# Shaping a minibinder against Discoidin-2

The target was the F5/8 type C domain of Discoidin-2 from *Dictyostelium discoideum*.

Target sequence: CLANALLNLRSSTDYNADHGVKNSILNFSNSKDASRFDGSESWSSSVLDKNQFIVAGSDSVKHFVAISTQGRGDHDQWVTSYKLRYTLDNVNWVEYNNGEIINANKDRNSIVTINFNPPIKARSIAIHPQTYNNHISLRWELYAL

Starting binder sequence: SNQSTEPPTPAQRKRAEAKARHYRRRIRMLKRLLVRLQRQAAAAQRAGPGGRDRLRDLRQRVTQTKDDIARLRKVIQAIQAYLAQ

Predicted starting complex, target first:
Amino acid sequence: CLANALLNLRSSTDYNADHGVKNSILNFSNSKDASRFDGSESWSSSVLDKNQFIVAGSDSVKHFVAISTQGRGDHDQWVTSYKLRYTLDNVNWVEYNNGEIINANKDRNSIVTINFNPPIKARSIAIHPQTYNNHISLRWELYAL
Amino acid sequence: SNQSTEPPTPAQRKRAEAKARHYRRRIRMLKRLLVRLQRQAAAAQRAGPGGRDRLRDLRQRVTQTKDDIARLRKVIQAIQAYLAQ
Repeated sequence: CLANALLNLRSSTDYNADHGVKNSILNFSNSKDASRFDGSESWSSSVLDKNQFIVAGSDSVKHFVAISTQGRGDHDQWVTSYKLRYTLDNVNWVEYNNGEIINANKDRNSIVTINFNPPIKARSIAIHPQTYNNHISLRWELYAL
Repeated sequence: SNQSTEPPTPAQRKRAEAKARHYRRRIRMLKRLLVRLQRQAAAAQRAGPGGRDRLRDLRQRVTQTKDDIARLRKVIQAIQAYLAQ
């Protein structure tokens, strides 16, 4: 996961500073303290095309067993499908399962989880939204051994 | 692609087993939380209209907790499939 696997995140674009990858943690929410705003309840891109992504990277090779995705908590925005790419060397990227389009979310908060069998052996995994409702906005988690 | 189809090494197996135990512990903690939230929701429901906002919040947290348990069970299944190689 982003917290469970000690991953470093970077994105292609962010809508603004309040929509960055720090807000892409699964179940991130401002709702318990209405007087405090910690930003958008997801990452959101600034560009709406198929070239947007978040990369989760590690300083070592990991075996990833699953991914969870979630929409944006505070607005009706979510990714409806995505592709994955991964890399062992941070240079040469491989399309997961020959570019399979994976169906994702249909609402703000429901969590969709996909298992990898066999696990993905990689230093970095990138999620590439393909379709979306209203905006490219995403919370997510990766699970590594 | 050349994704790992190799059997787990002994070290990989030990780490995977530890991860599965970790997620089982998290599920136990979430189940205890779920019981507490359900009791609080019942109390808020008994409060009638004065408890409506609290009840809505508690029901949302119950749903989220149930979803977290289901998600972690699925991750444990992935770890067990890896160990079965």

Every structure here was predicted, and every statement about binding was inferred from those models rather than measured.

## The second helix and the N-terminal region

The first mutant carried the binder mutations Q3→L, K74→T and V75→F. As a result, predicted affinity fell sharply, and the starting sequence remained the working design. Originally, Q3 in the N-terminal loop had hydrogen-bonded to target Y86, while K74 and V75 in helix 2 lay against target T113 and Y143. The mutant could not be placed reliably on the target, and no single mutation could be blamed.

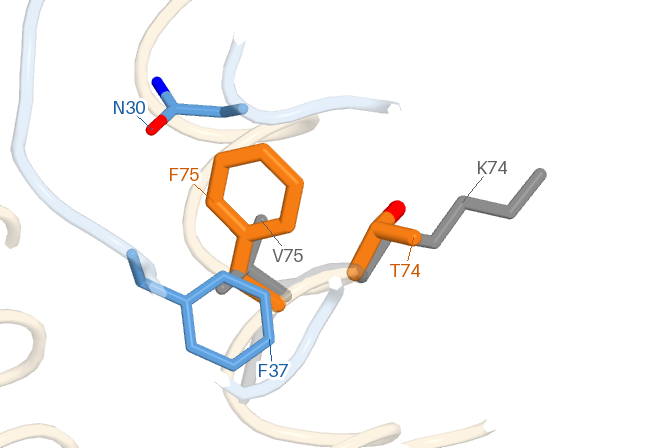
V75→F and K74→T near target N30 and F37, with the old binder overlaid on the new pose (old side chains gray, new ones orange, target residues blue). These views use one predicted model apiece and draw its polar contacts as dashes; the description keeps to bonds found in a majority of the models.

Given Q12→H in helix 1, predicted binding stayed about level, and the mutation was not kept. Glutamine and histidine alike only grazed target H63, which suggested that this position contributed little.

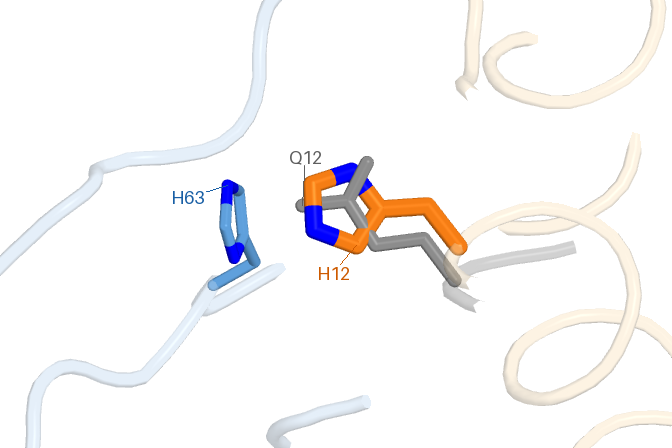
Q12→H beside target H63.

The mutant with S1→N and K74→S showed a gain in predicted affinity and became the working design. N1 made no lasting contact. S74 gave up the lysine's contacts with target T113, but kept the hydrogen bond from its own backbone to target N115 and added one from its side chain. A small hydroxyl group may have suited that amide, although the two mutations were not tested separately.

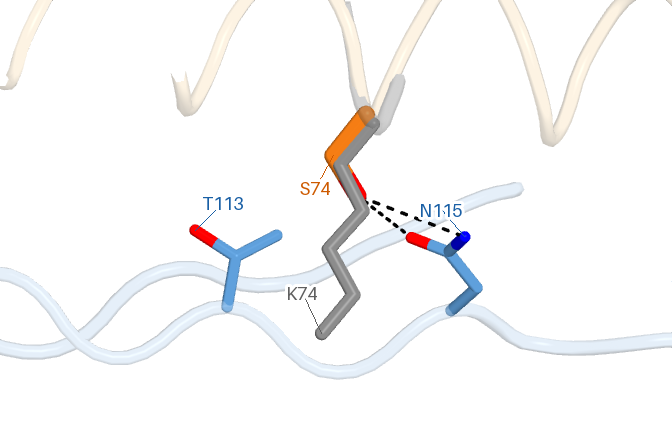
K74→S with target T113 and N115.

## Along target residues 109 to 115 and N27

D67→Q yielded a binder predicted to grip the target more firmly, and it was carried forward. In helix 2, D67 had only brushed target S110, whereas Q67 hydrogen-bonded to the backbone of target I111. Glutamine is longer than aspartate and can donate hydrogen bonds, which probably let it engage this loop.

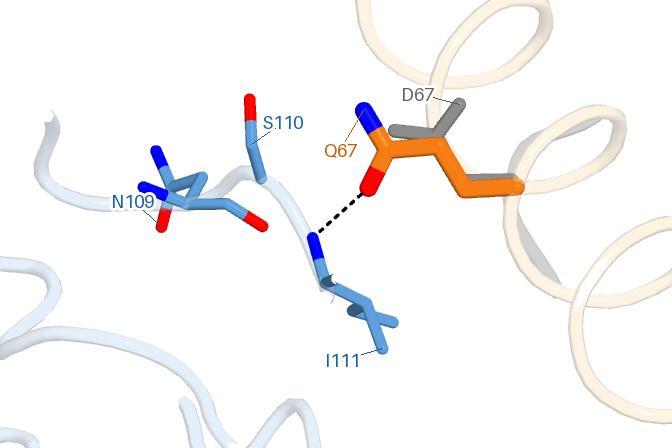
D67→Q with target N109, S110 and I111.

As a result of Q12→E, R26→E and D68→N, computed affinity increased, and all three entered the working design. In helix 1, position 12 still scarcely reached target H63, and position 26 had no regular partner. In helix 2, N68 hydrogen-bonded to target N27, as D68 had. The contacts did not explain the gain.

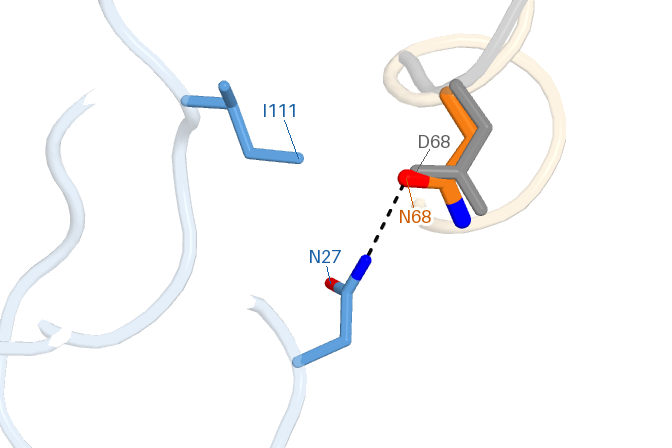
D68→N with target N27 and I111.

Given D53→E, Q67→D and I76→V, all in helix 2, predicted binding dropped, and the mutant was set aside. Positions 53 and 76 made no persistent contact before or after. Q67 had rested against target S110 and hydrogen-bonded to it and to the target I111 backbone, but D67 merely skimmed the loop. Together with the earlier gain from D67→Q, this made the reversion the likely cause.

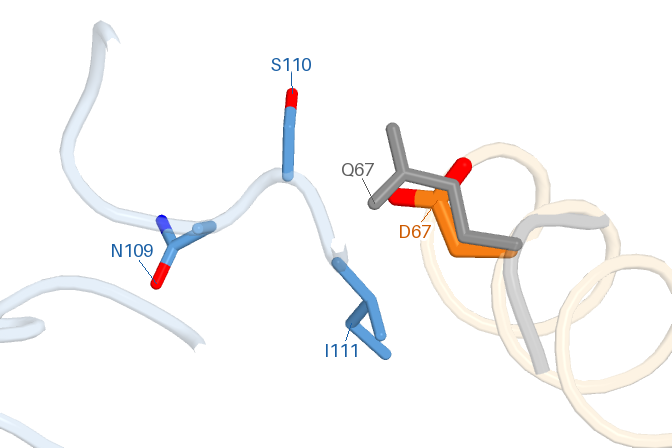
Q67→D with target N109, S110 and I111.

The A78→T mutant showed a large loss in predicted affinity and was discarded. A78, in helix 2, sat against target V65 and N115. Threonine kept those contacts and even added a hydrogen bond to N115, yet binder Q67 lost its hold on target S110 and I111. The branched side chain may have been too bulky for the site and shifted the helix. An added hydrogen bond was thus no guarantee of a better design.

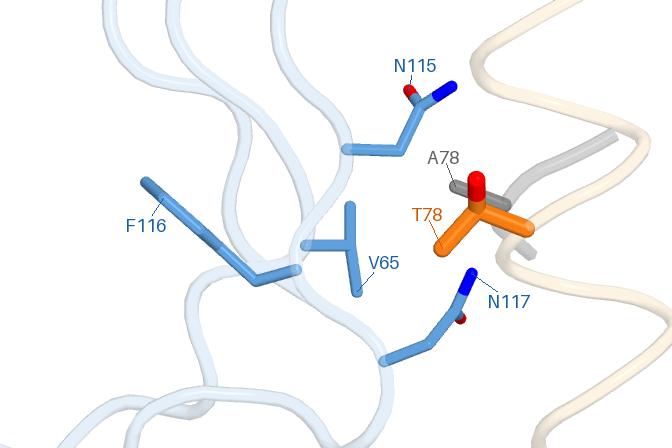
A78→T with target V65, N115, F116 and N117.

Q64→Y, earlier in the same helix, gave a binder expected to grip less firmly, so Q64 stayed. Tyrosine preserved the hydrogen bond to target N27 and also pressed against that residue, but binder Q67 again lost its contacts with target S110 and I111. Accommodating the ring plausibly cost more nearby than it gained locally.

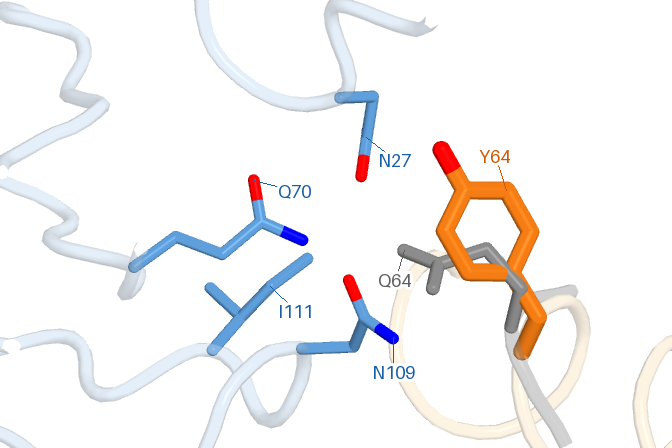
Q64→Y with target N27, Q70, N109 and I111.

As a result of S74→Q, modelled affinity increased slightly, and the mutation was kept. Glutamine lost the serine's side-chain hydrogen bond to target N115 but retained the backbone one. It also lay against target T113 and N115 and bonded to the T113 backbone. It appeared to restore the reach of the original lysine without the charge.

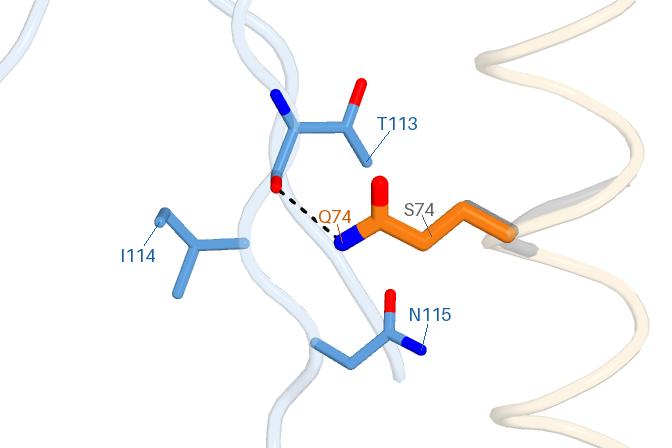
S74→Q with target T113, I114 and N115.

## Around target H63, K121 and L145

Given S4→N and Q74→L, predicted binding stayed about level, and the working design was unchanged. In the binder's N-terminal loop, N4 kept the serine's hydrogen bond to target H63 and added close contact with target H63 and K121. L74 still touched target T113, but its hydrocarbon side chain could not bond to that residue's backbone. The effects may have cancelled, or both may have been small.

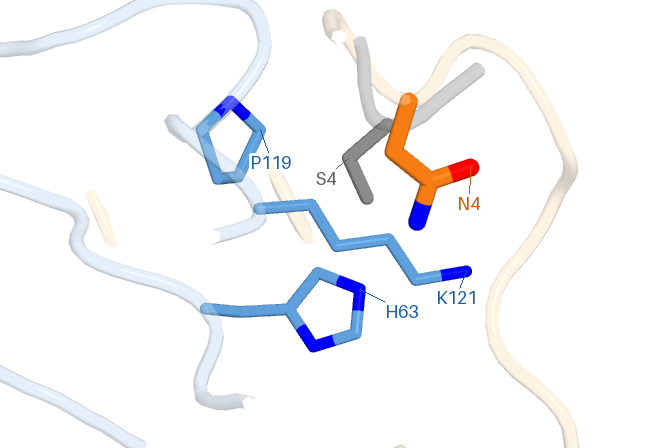
S4→N with target H63, P119 and K121.

The K19→F mutant showed essentially no change in computed affinity and was not adopted. K19, in helix 1, had hydrogen-bonded to the backbone of target A144 and leaned on target L145. Phenylalanine lost the bond and lay against target L2 and L145, while binder A16 lost contact with L145. New nonpolar contact seemed roughly to repay the losses.

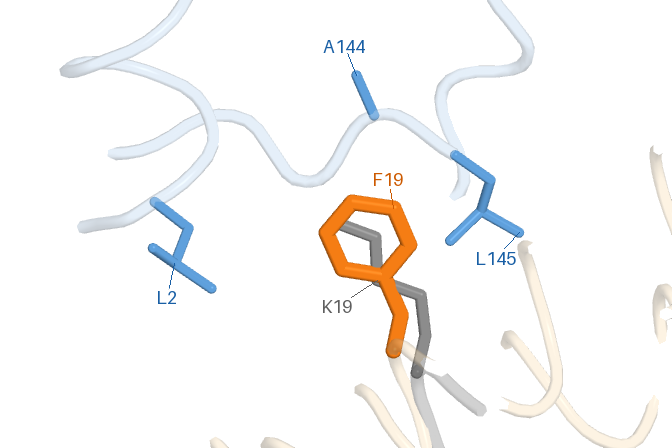
K19→F with target L2, A144 and L145.

Q3→N, N68→D and Q74→S together yielded a binder predicted to hold less firmly, and none was retained. Q3 had been only marginally in contact, whereas N3 formed a backbone-to-backbone hydrogen bond with target P119. D68 still bonded to target N27, and S74 traded the contacts with target T113 for a side-chain bond to target N115. Undoing the slight gain at position 74 probably contributed, but the shares of the other mutations were unknown.

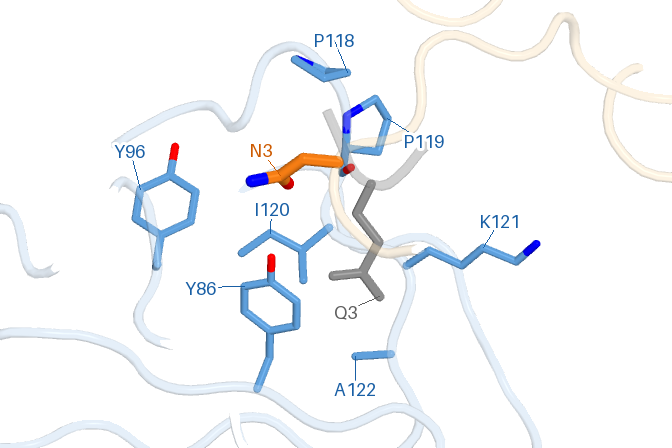
Q3→N with target Y86, Y96 and P118 through A122.

## Across target N27, Y143 and T113

As a result of Q64→L and N68→Y, predicted affinity decreased greatly, and the mutant was rejected. Q64 and N68 had each hydrogen-bonded to target N27, and Q64 also to the backbone of target N109. With both amides replaced, no dependable binding arrangement emerged. This polar patch may have been a poor match for more hydrophobic side chains.

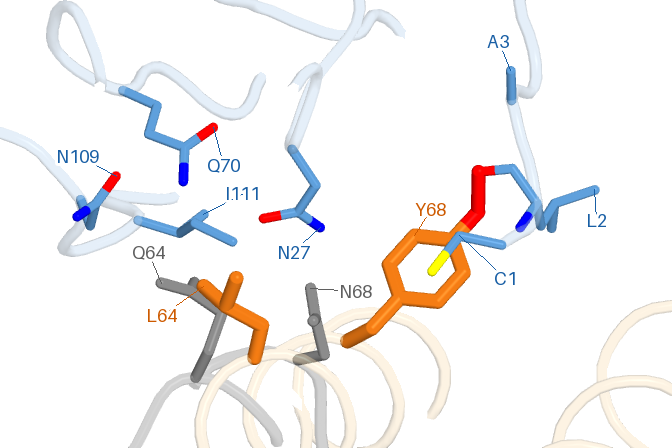
N68→Y and Q64→L with target residues including N27, Q70, N109 and I111.

Given K19→A, R71→L and Q85→I, modelled binding dropped steeply, and the working design stood. A19 still touched target L145 but lost the bond to target A144, and the C-terminal position 85 had little contact to lose. R71, in helix 2, had lain against target L26 and I111 and hydrogen-bonded to target Y143. Leucine touched I111 and Y143 without that bond, and binder Q64 lost its hydrogen bonds too. Removing the arginine was a likely cause, though it was not isolated.

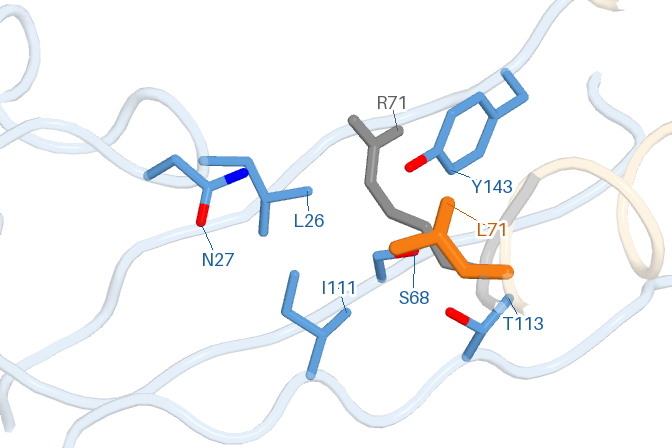
R71→L with target residues including L26, I111 and Y143.

The mutant with N68→Y and I79→F showed a large loss in predicted affinity and was dropped. N68 had bonded to target N27, and I79 in helix 2 had nestled against target L145. The mutant's placement was too uncertain for new contacts to be read. Both mutants containing Y68 had now behaved this way, which cast suspicion on the tyrosine without clearing F79.

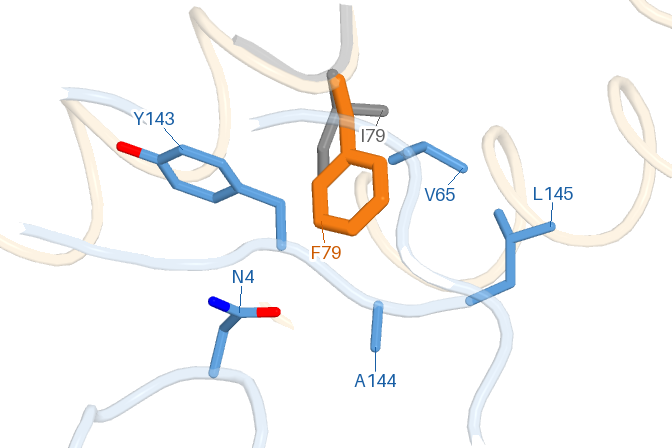
I79→F with target residues including V65, Y143 and L145, the old binder overlaid on the new pose.

R71→Y produced a binder expected to grip far less firmly, so R71 remained. This mutation alone left the model without a credible docking position. Arginine offered a flexible stalk for target L26 and I111 and a polar tip for target Y143, a combination that apparently neither a rigid ring nor the shorter leucine could supply.

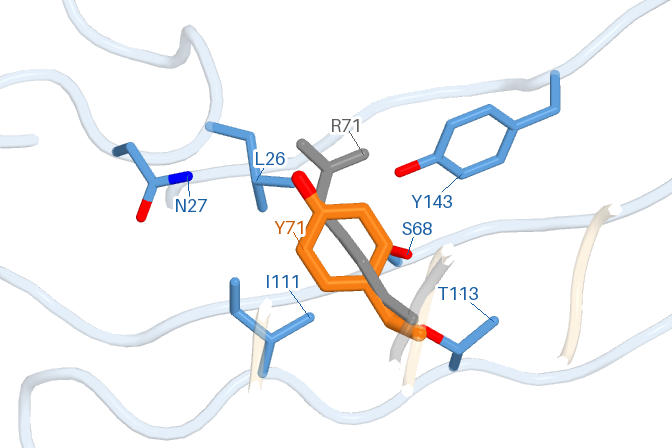
R71→Y with target residues including L26, I111 and Y143.

As a result of Q74→N, computed affinity decreased, and Q74 was retained. Asparagine kept only the bond from its backbone to target N115. One methylene shorter than glutamine, it seemed unable to reach target T113, and it did not reproduce the serine's side-chain bond to N115.

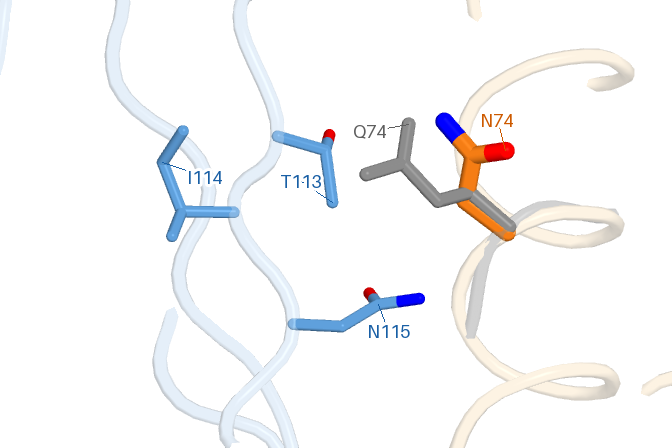
Q74→N with target T113, I114 and N115.

## The interface as a whole

The best design was the one established by S74→Q, and it was predicted to bind far better than the starting binder. It differed from the start by S1→N, Q12→E, R26→E, D67→Q, D68→N and K74→Q, and its interface was modelled with confidence.

Final binder sequence: NNQSTEPPTPAERKRAEAKARHYRREIRMLKRLLVRLQRQAAAAQRAGPGGRDRLRDLRQRVTQTKQNIARLRQVIQAIQAYLAQ

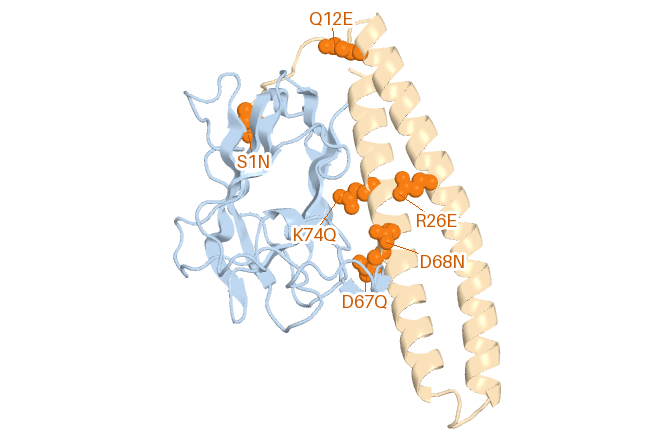
The final complex, with the target pale blue, the binder pale orange and the side chains that differ from the start as orange spheres.

The predictions favored an interface carried by helix 2, beginning with neutral amides: Q64 and N68 for target N27, and Q67 for target S110 and I111. Position 71 was best served by arginine, spanning target L26, I111 and Y143. Position 74 appeared to prefer an uncharged side chain that made contacts of its own, with glutamine slightly ahead of serine.

Further along, the favored design relied on close packing: V75 against target Y143, a small A78 against target V65 and N115, and I79 and Y82 around target L145, joined by A16 and K19 from helix 1. Positions 4, 12 and 19 showed some tolerance of change.

The predictions argued against aspartate at 67, asparagine at 74, threonine at 78 and tyrosine at 64 or 71. Aromatic replacements at 68, 75 and 79 were also suspect, although they were tested only alongside other mutations.